Client: A tryptophan sits among tyrosines on a strand of my target, Transcription factor E from Candidatus Altarchaeota, or possibly one domain of it. I have a 63-residue minibinder designed for that site.

The target sequence is: MNKFAKDILKESMSKDHVTVMEKLEEPKHDEDIAEALGVKATIVRTILNDLHSKGLVKYERTKNEKTGWYTYLWKKREEKLADYIRGYLNERSEALRHELALAKDGMIITCGCTNLSVDDAQDVGFLCEKCEGTFREFDSSEAIKKLDEEIARIEKLLKKA

The starting binder is: QSLREEIERLLRENPDNPKALIALNGELADMREQIPPDSEMGRFLGRAIWRAEDYLEEYAERQ

The predicted pose of the binder on its target:
């Protein structure tokens, strides 16, 4: 798994998910992964279920005819990683654009100690309960700037995906 | 949803019943493979399978 894919998987899920994926360069049982990492099998099983839910891993199950229990041999689905990355980045971009639209359209007012929407301020009569100050328009420009920067970062990543 | 409640009941009521847990574990695995793994039920079934297997492993260790 290349560095770009590791970075995205770490951002979208966690460092631990990257580490488990890296242990699957060859097919492995969950107990073997847990031994290699020095952690409980229950932790590895949770991570494998998350990865499985995203289509990034698969398994072959075998029933032990004597006990009736299943054992699971896990395999990485390297071919699905590109689709996952593009899906994550597109969803992230859509979510950020939605937040940006709300930040541009929303009116937030502030007394210096408390920030409220106009609707919430109406519920308290436009008087801050803490400082007794009056409310004035809150400048959302910093939040908008941060959202624009993050969207630009995600769009650059989509070009590399 | 009522299926989730039934599965949780069976797990709660049978922590030391290997025959019931083996049967349930098999049914959960079959169901999991028939639904989208990224669905809410798919994720629930994944957790339920591991709970059943944890109980079976604990039972076997006490034998």
């Amino acid at each position: 798994m290349n560095k770009f894919a590791k970075d995205i998987l770490k951002e979208s899920m966690s460092k631990d998910h990257v580490t488990v994926m890296e242990k699957l360069e060859e097919p492995k049982h969950d107990e073997d992964i847990a031994e290699a990492l020095g952690v409980k099998a229950t932790i590895v099983r949770t991570i494998l279920n998350d990865l499985h839910s995203k289509g990034l891993v698969k398994y072959e199950r075998t029933k032990n005819e004597k006990t009736g229990w299943y054992t699971y041999l896990w395999k990485k689905r390297e071919e699905k990683l590109a689709d996952y990355i593009r899906g994550y980045l597109n969803e992230r971009s859509e979510a950020l654009r939605h937040e940006l639209a709300l930040a541009k359209d929303g009116m937030i007012i502030t007394c210096g100690c408390t920030n409220l929407s106009v609707d919430d301020a109406q519920d308290v009569g436009f008087l801050c309960e803490k400082c007794e100050g009056t409310f004035r328009e809150f400048d959302s420009s910093e939040a908008i700037k941060k959202l624009d920067e993050e969207i630009a970062r995600i769009e650059k990543l989509l070009k590399k995906a | 949803q009522s299926l989730r409640e039934e599965i949780e009941r069976l797990l709660r009521e049978n922590p030391d019943n290997p025959k019931a847990l083996i049967a349930l574990n098999g049914e959960l695995a079959d169901m999991r493979e028939q639904i989208p793994p990224d669905s809410e039920m798919g994720r629930f079934l994944g957790r339920a399978i591991w709970r059943a297997e944890d109980y079976l492993e604990e039972y076997a260790e006490r034998q």

Consultant: The site combines that aromatic strand, which carries the target's Trp69 and Tyr72, with a neighbouring strand bearing Arg61 and a helix bearing Arg45 and Asn49. The binder faces it with its second and third helices. All the structures and binding effects here are computed, and none is measured. Each variant is compared with the parent sequence, meaning the best design up to that point.

Client: In the binder's third helix, Arg47 only grazes the target's Asn49. What does Arg47Gln do?

Consultant: It is predicted to leave binding about the same, so the parent stays. Glutamine brushes Asn49 just as lightly. Elsewhere, binder Asn25 gains a hydrogen bond to target Tyr72, and binder Glu33 stops packing against target Arg61. The charge at this peripheral position seems to matter little.

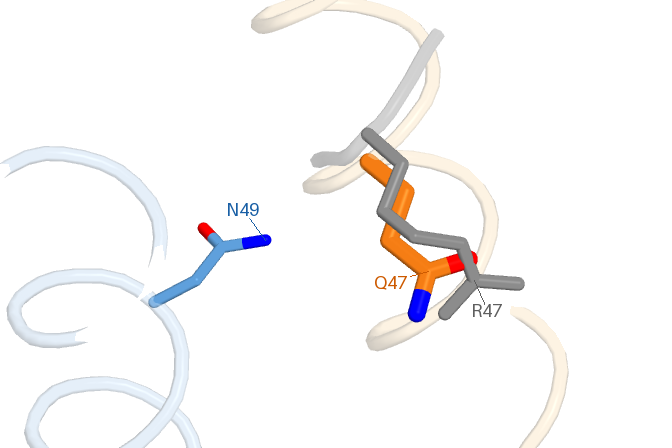
Arg47Gln beside target Asn49, with the old side chain in gray, the new one in orange and target residues in blue. The close-ups each come from a single predicted structure, whose polar contacts are dashed; the text follows the consensus of the predictions, so the two can differ.

Client: Glu33, in the binder's second helix, lies against the target's Arg61 and forms a salt bridge with it. What about Glu33Arg?

Consultant: That swap is expected to hurt badly and is dropped. The variant has no reliable placement on the target. It probably turns an attraction into a repulsion between arginines.

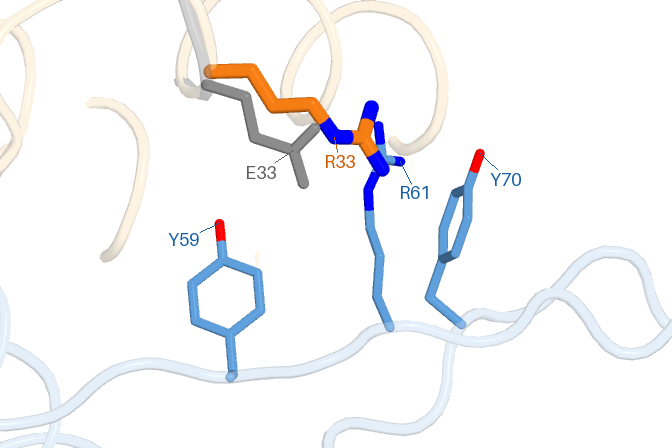
Glu33Arg laid onto the parent's pose, with target Tyr59, Arg61 and Tyr70.

Client: A turn earlier, binder Ala29 rests against target Arg61 and Tyr70. How does Ala29Glu fare?

Consultant: It is predicted to impair binding, so alanine stays. No dependable pose emerges. A glutamate near an arginine sounds attractive, but the helix may sit too close here to accommodate a longer, charged side chain.

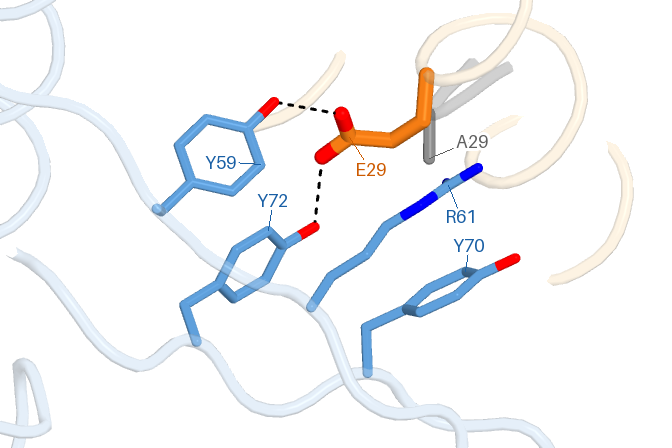
Ala29Glu with target Tyr59, Arg61, Tyr70 and Tyr72.

Client: Arg43, in the binder's third helix, leans on the target's Ser53. What happens with Arg43Asp?

Consultant: Predicted binding hardly changes, and the parent is kept. Aspartate leaves Ser53 and just skims target Asn49. Binder Glu33 gains a hydrogen bond to target Tyr59 but loses its packing on Arg61, and binder Glu57 comes away from target Trp69. Tolerance of a charge reversal suggests that position 43 contributes little.

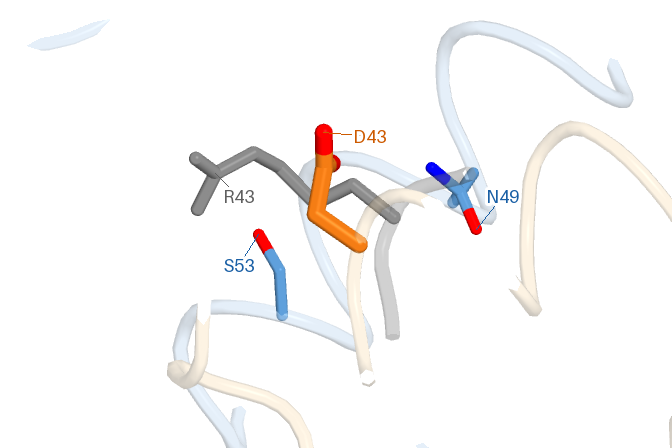
Arg43Asp with target Asn49 and Ser53.

Client: The binder's Trp50, mid-way along that helix, packs against target Arg45, Asn49 and Tyr72 and hydrogen-bonds to Asn49. What about Trp50Arg?

Consultant: This one is expected to hurt, and it is set aside. Its position on the target is uncertain. A likely difficulty is the positive charge it brings next to Arg45.

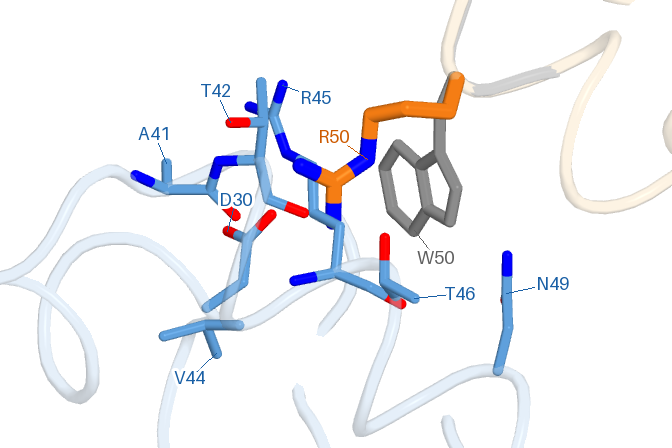
Trp50Arg laid onto the parent's pose, near target Thr42, Arg45, Thr46 and Asn49.

Client: Next door, binder Ile49 makes only glancing contact with target Tyr72. And Ile49Tyr?

Consultant: The swap is predicted to impair binding, so isoleucine remains. The prediction does not settle on a trustworthy complex. Light contact need not mean spare room, and the ring may crowd the target or the binder's own helices.

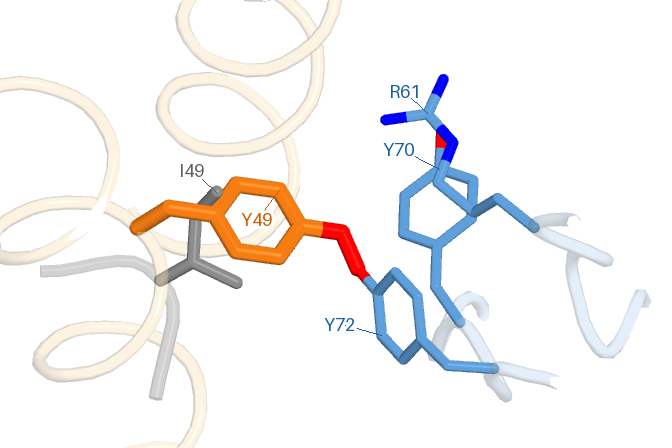
Ile49Tyr with target Arg61, Tyr70 and Tyr72.

Client: Further along the third helix, binder Leu56 sits against the target's Trp69. What does Leu56Tyr do?

Consultant: It is expected to help, and this variant becomes the parent sequence. Tyrosine also packs on Trp69, plausibly offering the indole a broader, flatter partner. Other contacts shift too: binder Asn25 now meets Trp69, binder Glu53 packs on target Arg45, and binder Glu33 hydrogen-bonds to target Tyr59. Glu33 loses its packing on Arg61, as does binder Glu57 on Trp69. The benefit may lie partly in this resettling.

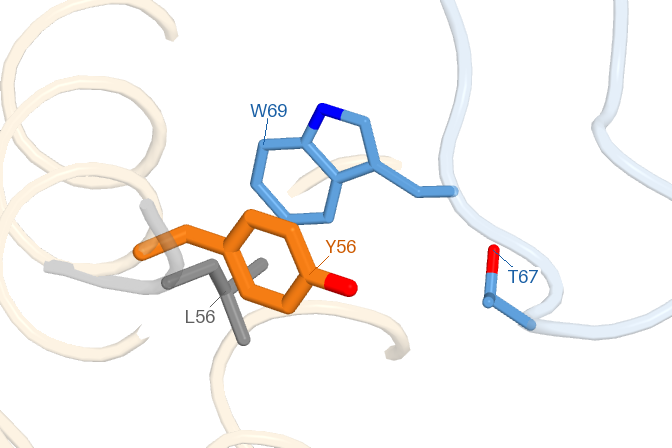
Leu56Tyr with target Thr67 and Trp69.

Client: So Asn25, in the binder's second helix, now touches target Trp69. What about Asn25His?

Consultant: Histidine is predicted to impair binding and is not carried forward. It reaches target Tyr70 and Tyr72 as well as Trp69, while binder Trp50 shifts off target Tyr72 and Trp74 and onto Thr42. The larger ring may make its own contacts at a cost to the fit nearby.

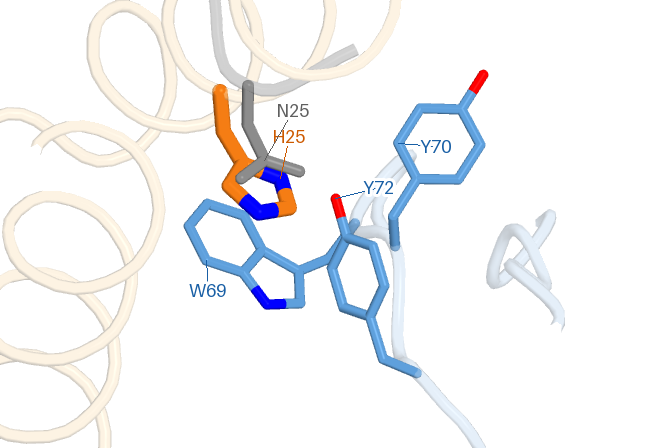
Asn25His with target Trp69, Tyr70 and Tyr72.

Client: In the current parent, binder Trp50 lies against target Arg45, Asn49, Tyr72 and Trp74, still hydrogen-bonded to Asn49. How does Trp50Gln fare?

Consultant: It is predicted to improve binding greatly, so the new parent carries both Tyr56 and Gln50. Glutamine hydrogen-bonds to target Thr42, including its backbone, and to Thr46, while still packing on Arg45. Binder Glu33 loses its bond to target Tyr59. This polar stretch of the target's helix seems to suit a neutral amide, which can both donate and accept hydrogen bonds. Arginine is polar too, but is longer and shares the charge of Arg45.

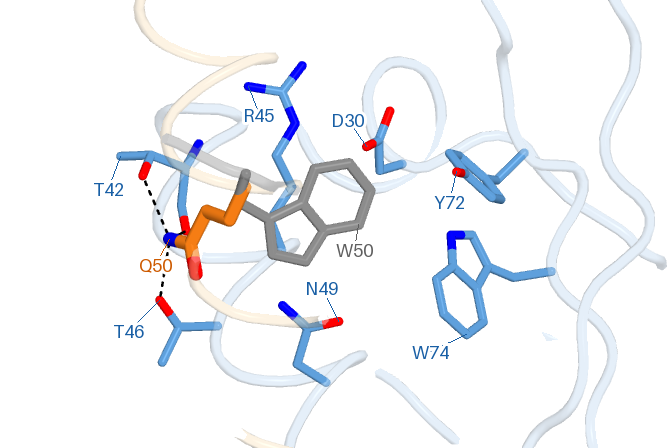
Trp50Gln with target Thr42, Arg45, Thr46, Asn49, Tyr72 and Trp74.

Client: Binder Asn25 now packs on target Trp69 and hydrogen-bonds to the backbone of Tyr70. What happens with Asn25Glu?

Consultant: Expect it to hurt severely; asparagine stays. The variant lacks a convincing pose. Glutamate cannot donate a hydrogen bond and would put a charge against the aromatic strand. Taken with the histidine result, this suggests a place for a compact, neutral amide.

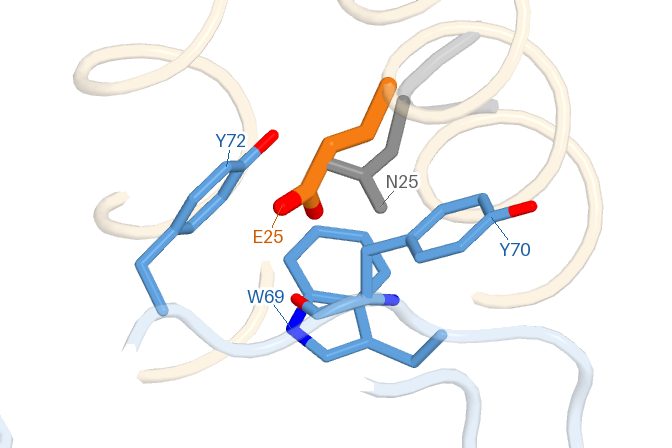
Asn25Glu laid onto the parent's pose, with target Trp69, Tyr70 and Tyr72.

Client: Binder Arg43 still rests on target Ser53. And Arg43Lys?

Consultant: No real change in binding is predicted, and the parent stands. Lysine keeps the Ser53 contact, as might be expected of another long, positive side chain.

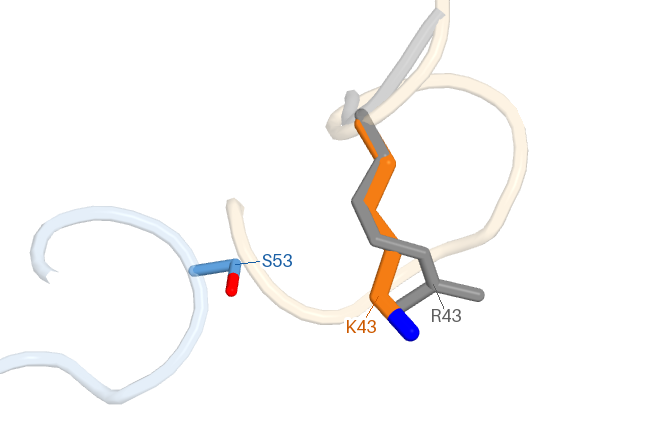
Arg43Lys with target Ser53.

Client: In this parent, binder Ala29 packs against target Arg61. What does Ala29Glu do on this background?

Consultant: Here it is predicted to impair binding sharply, and it is discarded. Again no reliable complex emerges. The same direction on different backgrounds supports the idea that space is tight here.

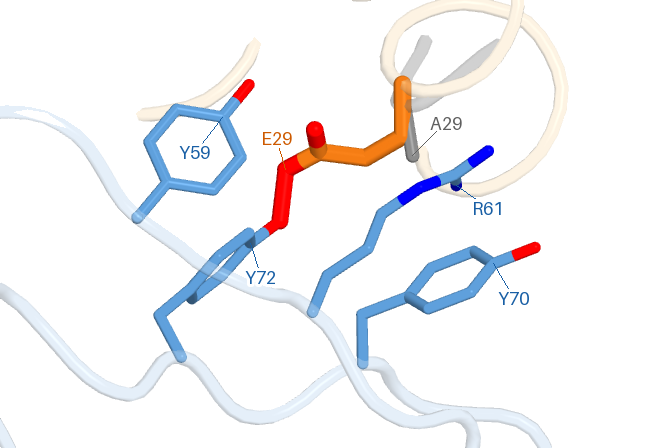
Ala29Glu with target Tyr59, Arg61, Tyr70 and Tyr72.

Client: Ile22, in the binder's second helix, covers target Thr67, Gly68 and Trp69. What about Ile22Lys?

Consultant: That is expected to hurt, so isoleucine is retained. Lysine still packs on Gly68 and Trp69 and hydrogen-bonds to the backbone of Thr67, while binder Leu21 also reaches Trp69. An exposed hydrogen bond probably does not repay the loss of a branched, nonpolar side chain beside the indole.

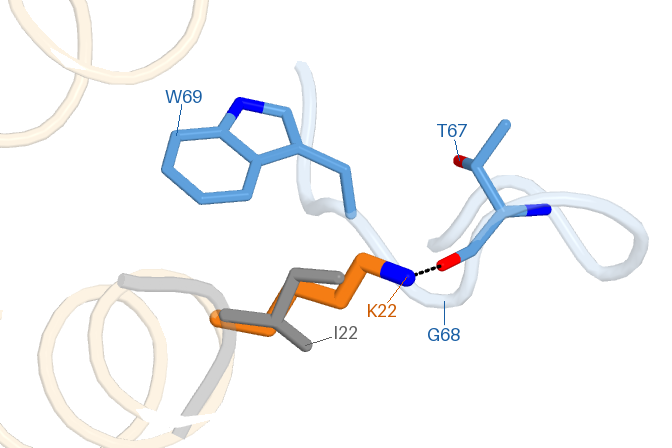
Ile22Lys with target Thr67, Gly68 and Trp69.

Client: What if binder Arg43, with its contact to target Ser53, takes the swap Arg43Phe?

Consultant: Phenylalanine is predicted to impair binding and is left out. It makes only faint contact with the target's Asp50 and Ser53. Weaker contact alone does not explain this, since aspartate also left Ser53 without penalty. More likely, a hydrophobic ring is poorly suited to this polar edge.

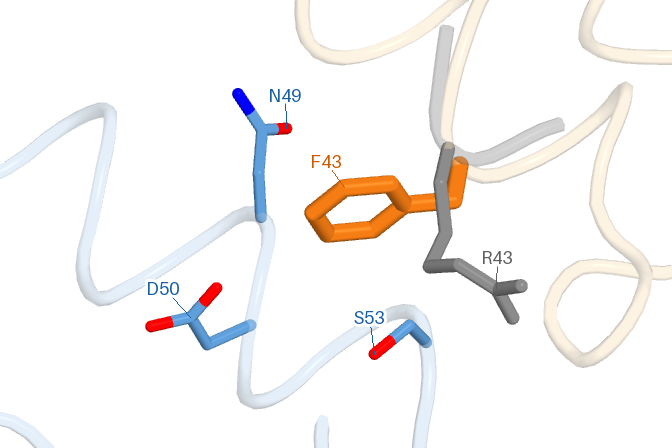
Arg43Phe with target Asn49, Asp50 and Ser53.

Client: Arg32, in the binder's second helix, hydrogen-bonds to target Asn49 and Tyr59 and lies against that tyrosine. How does Arg32Glu fare?

Consultant: It is expected to hurt a great deal, and the parent is unchanged. The variant cannot be placed with confidence. Glutamate presumably lacks the reach and the hydrogen-bond donors that let arginine link the target's helix and strand.

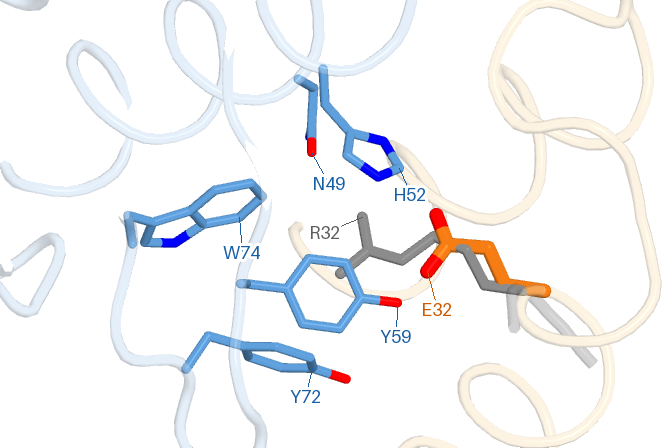
Arg32Glu laid onto the parent's pose, with target Asn49, His52 and Tyr59.

Client: Late in the third helix, binder Glu57 forms a salt bridge with target Arg45 but also sits near the like charge of target Glu31. What about Glu57Val?

Consultant: A large loss of binding is predicted, so glutamate stays. Valine makes no lasting contact with the target. The salt bridge apparently outweighs any repulsion from Glu31, and valine is also less favourable in a helix.

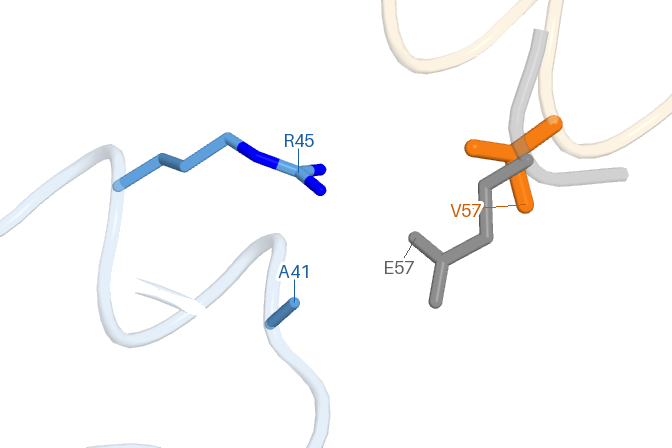
Glu57Val with target Ala41 and Arg45.

Client: A turn earlier, binder Glu53 packs on target Arg45 and Trp69, forms a salt bridge with Arg45, and lies close to the target's negatively charged Asp30. What does Glu53Gln do?

Consultant: It is predicted to improve binding and is carried forward. Glutamine hydrogen-bonds to Arg45 and packs on Arg45, Trp69 and Tyr72. Binder Asn25 gains a backbone hydrogen bond with target Tyr72, and binder Glu33 regains its bond to target Tyr59. The amide probably relieves repulsion from target Asp30 while, unlike valine at position 57, keeping hold of Arg45.

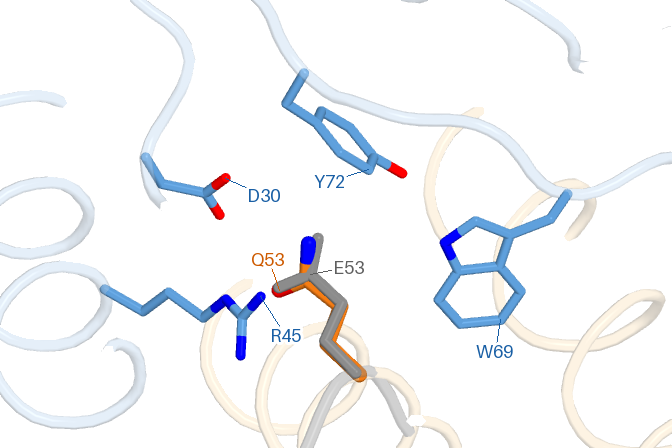
Glu53Gln with target Asp30, Arg45, Trp69 and Tyr72.

Client: Which design comes out best overall?

Consultant: The one with Trp50Gln+Glu53Gln+Leu56Tyr. It is predicted to bind far better than the starting design, and its modelled interface is confident.

Its sequence is: QSLREEIERLLRENPDNPKALIALNGELADMREQIPPDSEMGRFLGRAIQRAQDYYEEYAERQ

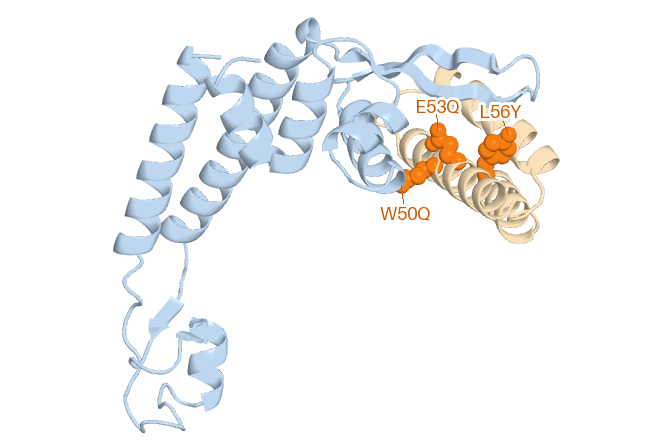
The whole final complex, with the target in pale blue, the binder in pale orange and the side chains that differ from the start as orange spheres.

Client: What does this target want from a binder?

Consultant: Around the target's Trp69, the predictions favor nonpolar and aromatic cover from binder Ile22 and Tyr56, with a compact Asn25 bonding to the strand. Along the target's Thr42, Arg45 and Thr46, they favor neutral amides at binder positions 50 and 53, backed by Glu57 pairing with Arg45. At target Arg61 they favor a small Ala29 and an acidic Glu33, while binder Arg32 reaches Asn49, His52 and Tyr59. Binder Asp30 and Asp54 also form modelled salt bridges, to Arg61 and Arg45 respectively, though no swap tests them.

Binder positions 43 and 47 tolerate the polar replacements tried. The predictions argue against positive charge at binder positions 22, 33 and 50, glutamate at 25, 29 and 32, rings at 25, 43 and 49, and giving up the salt bridge at 57.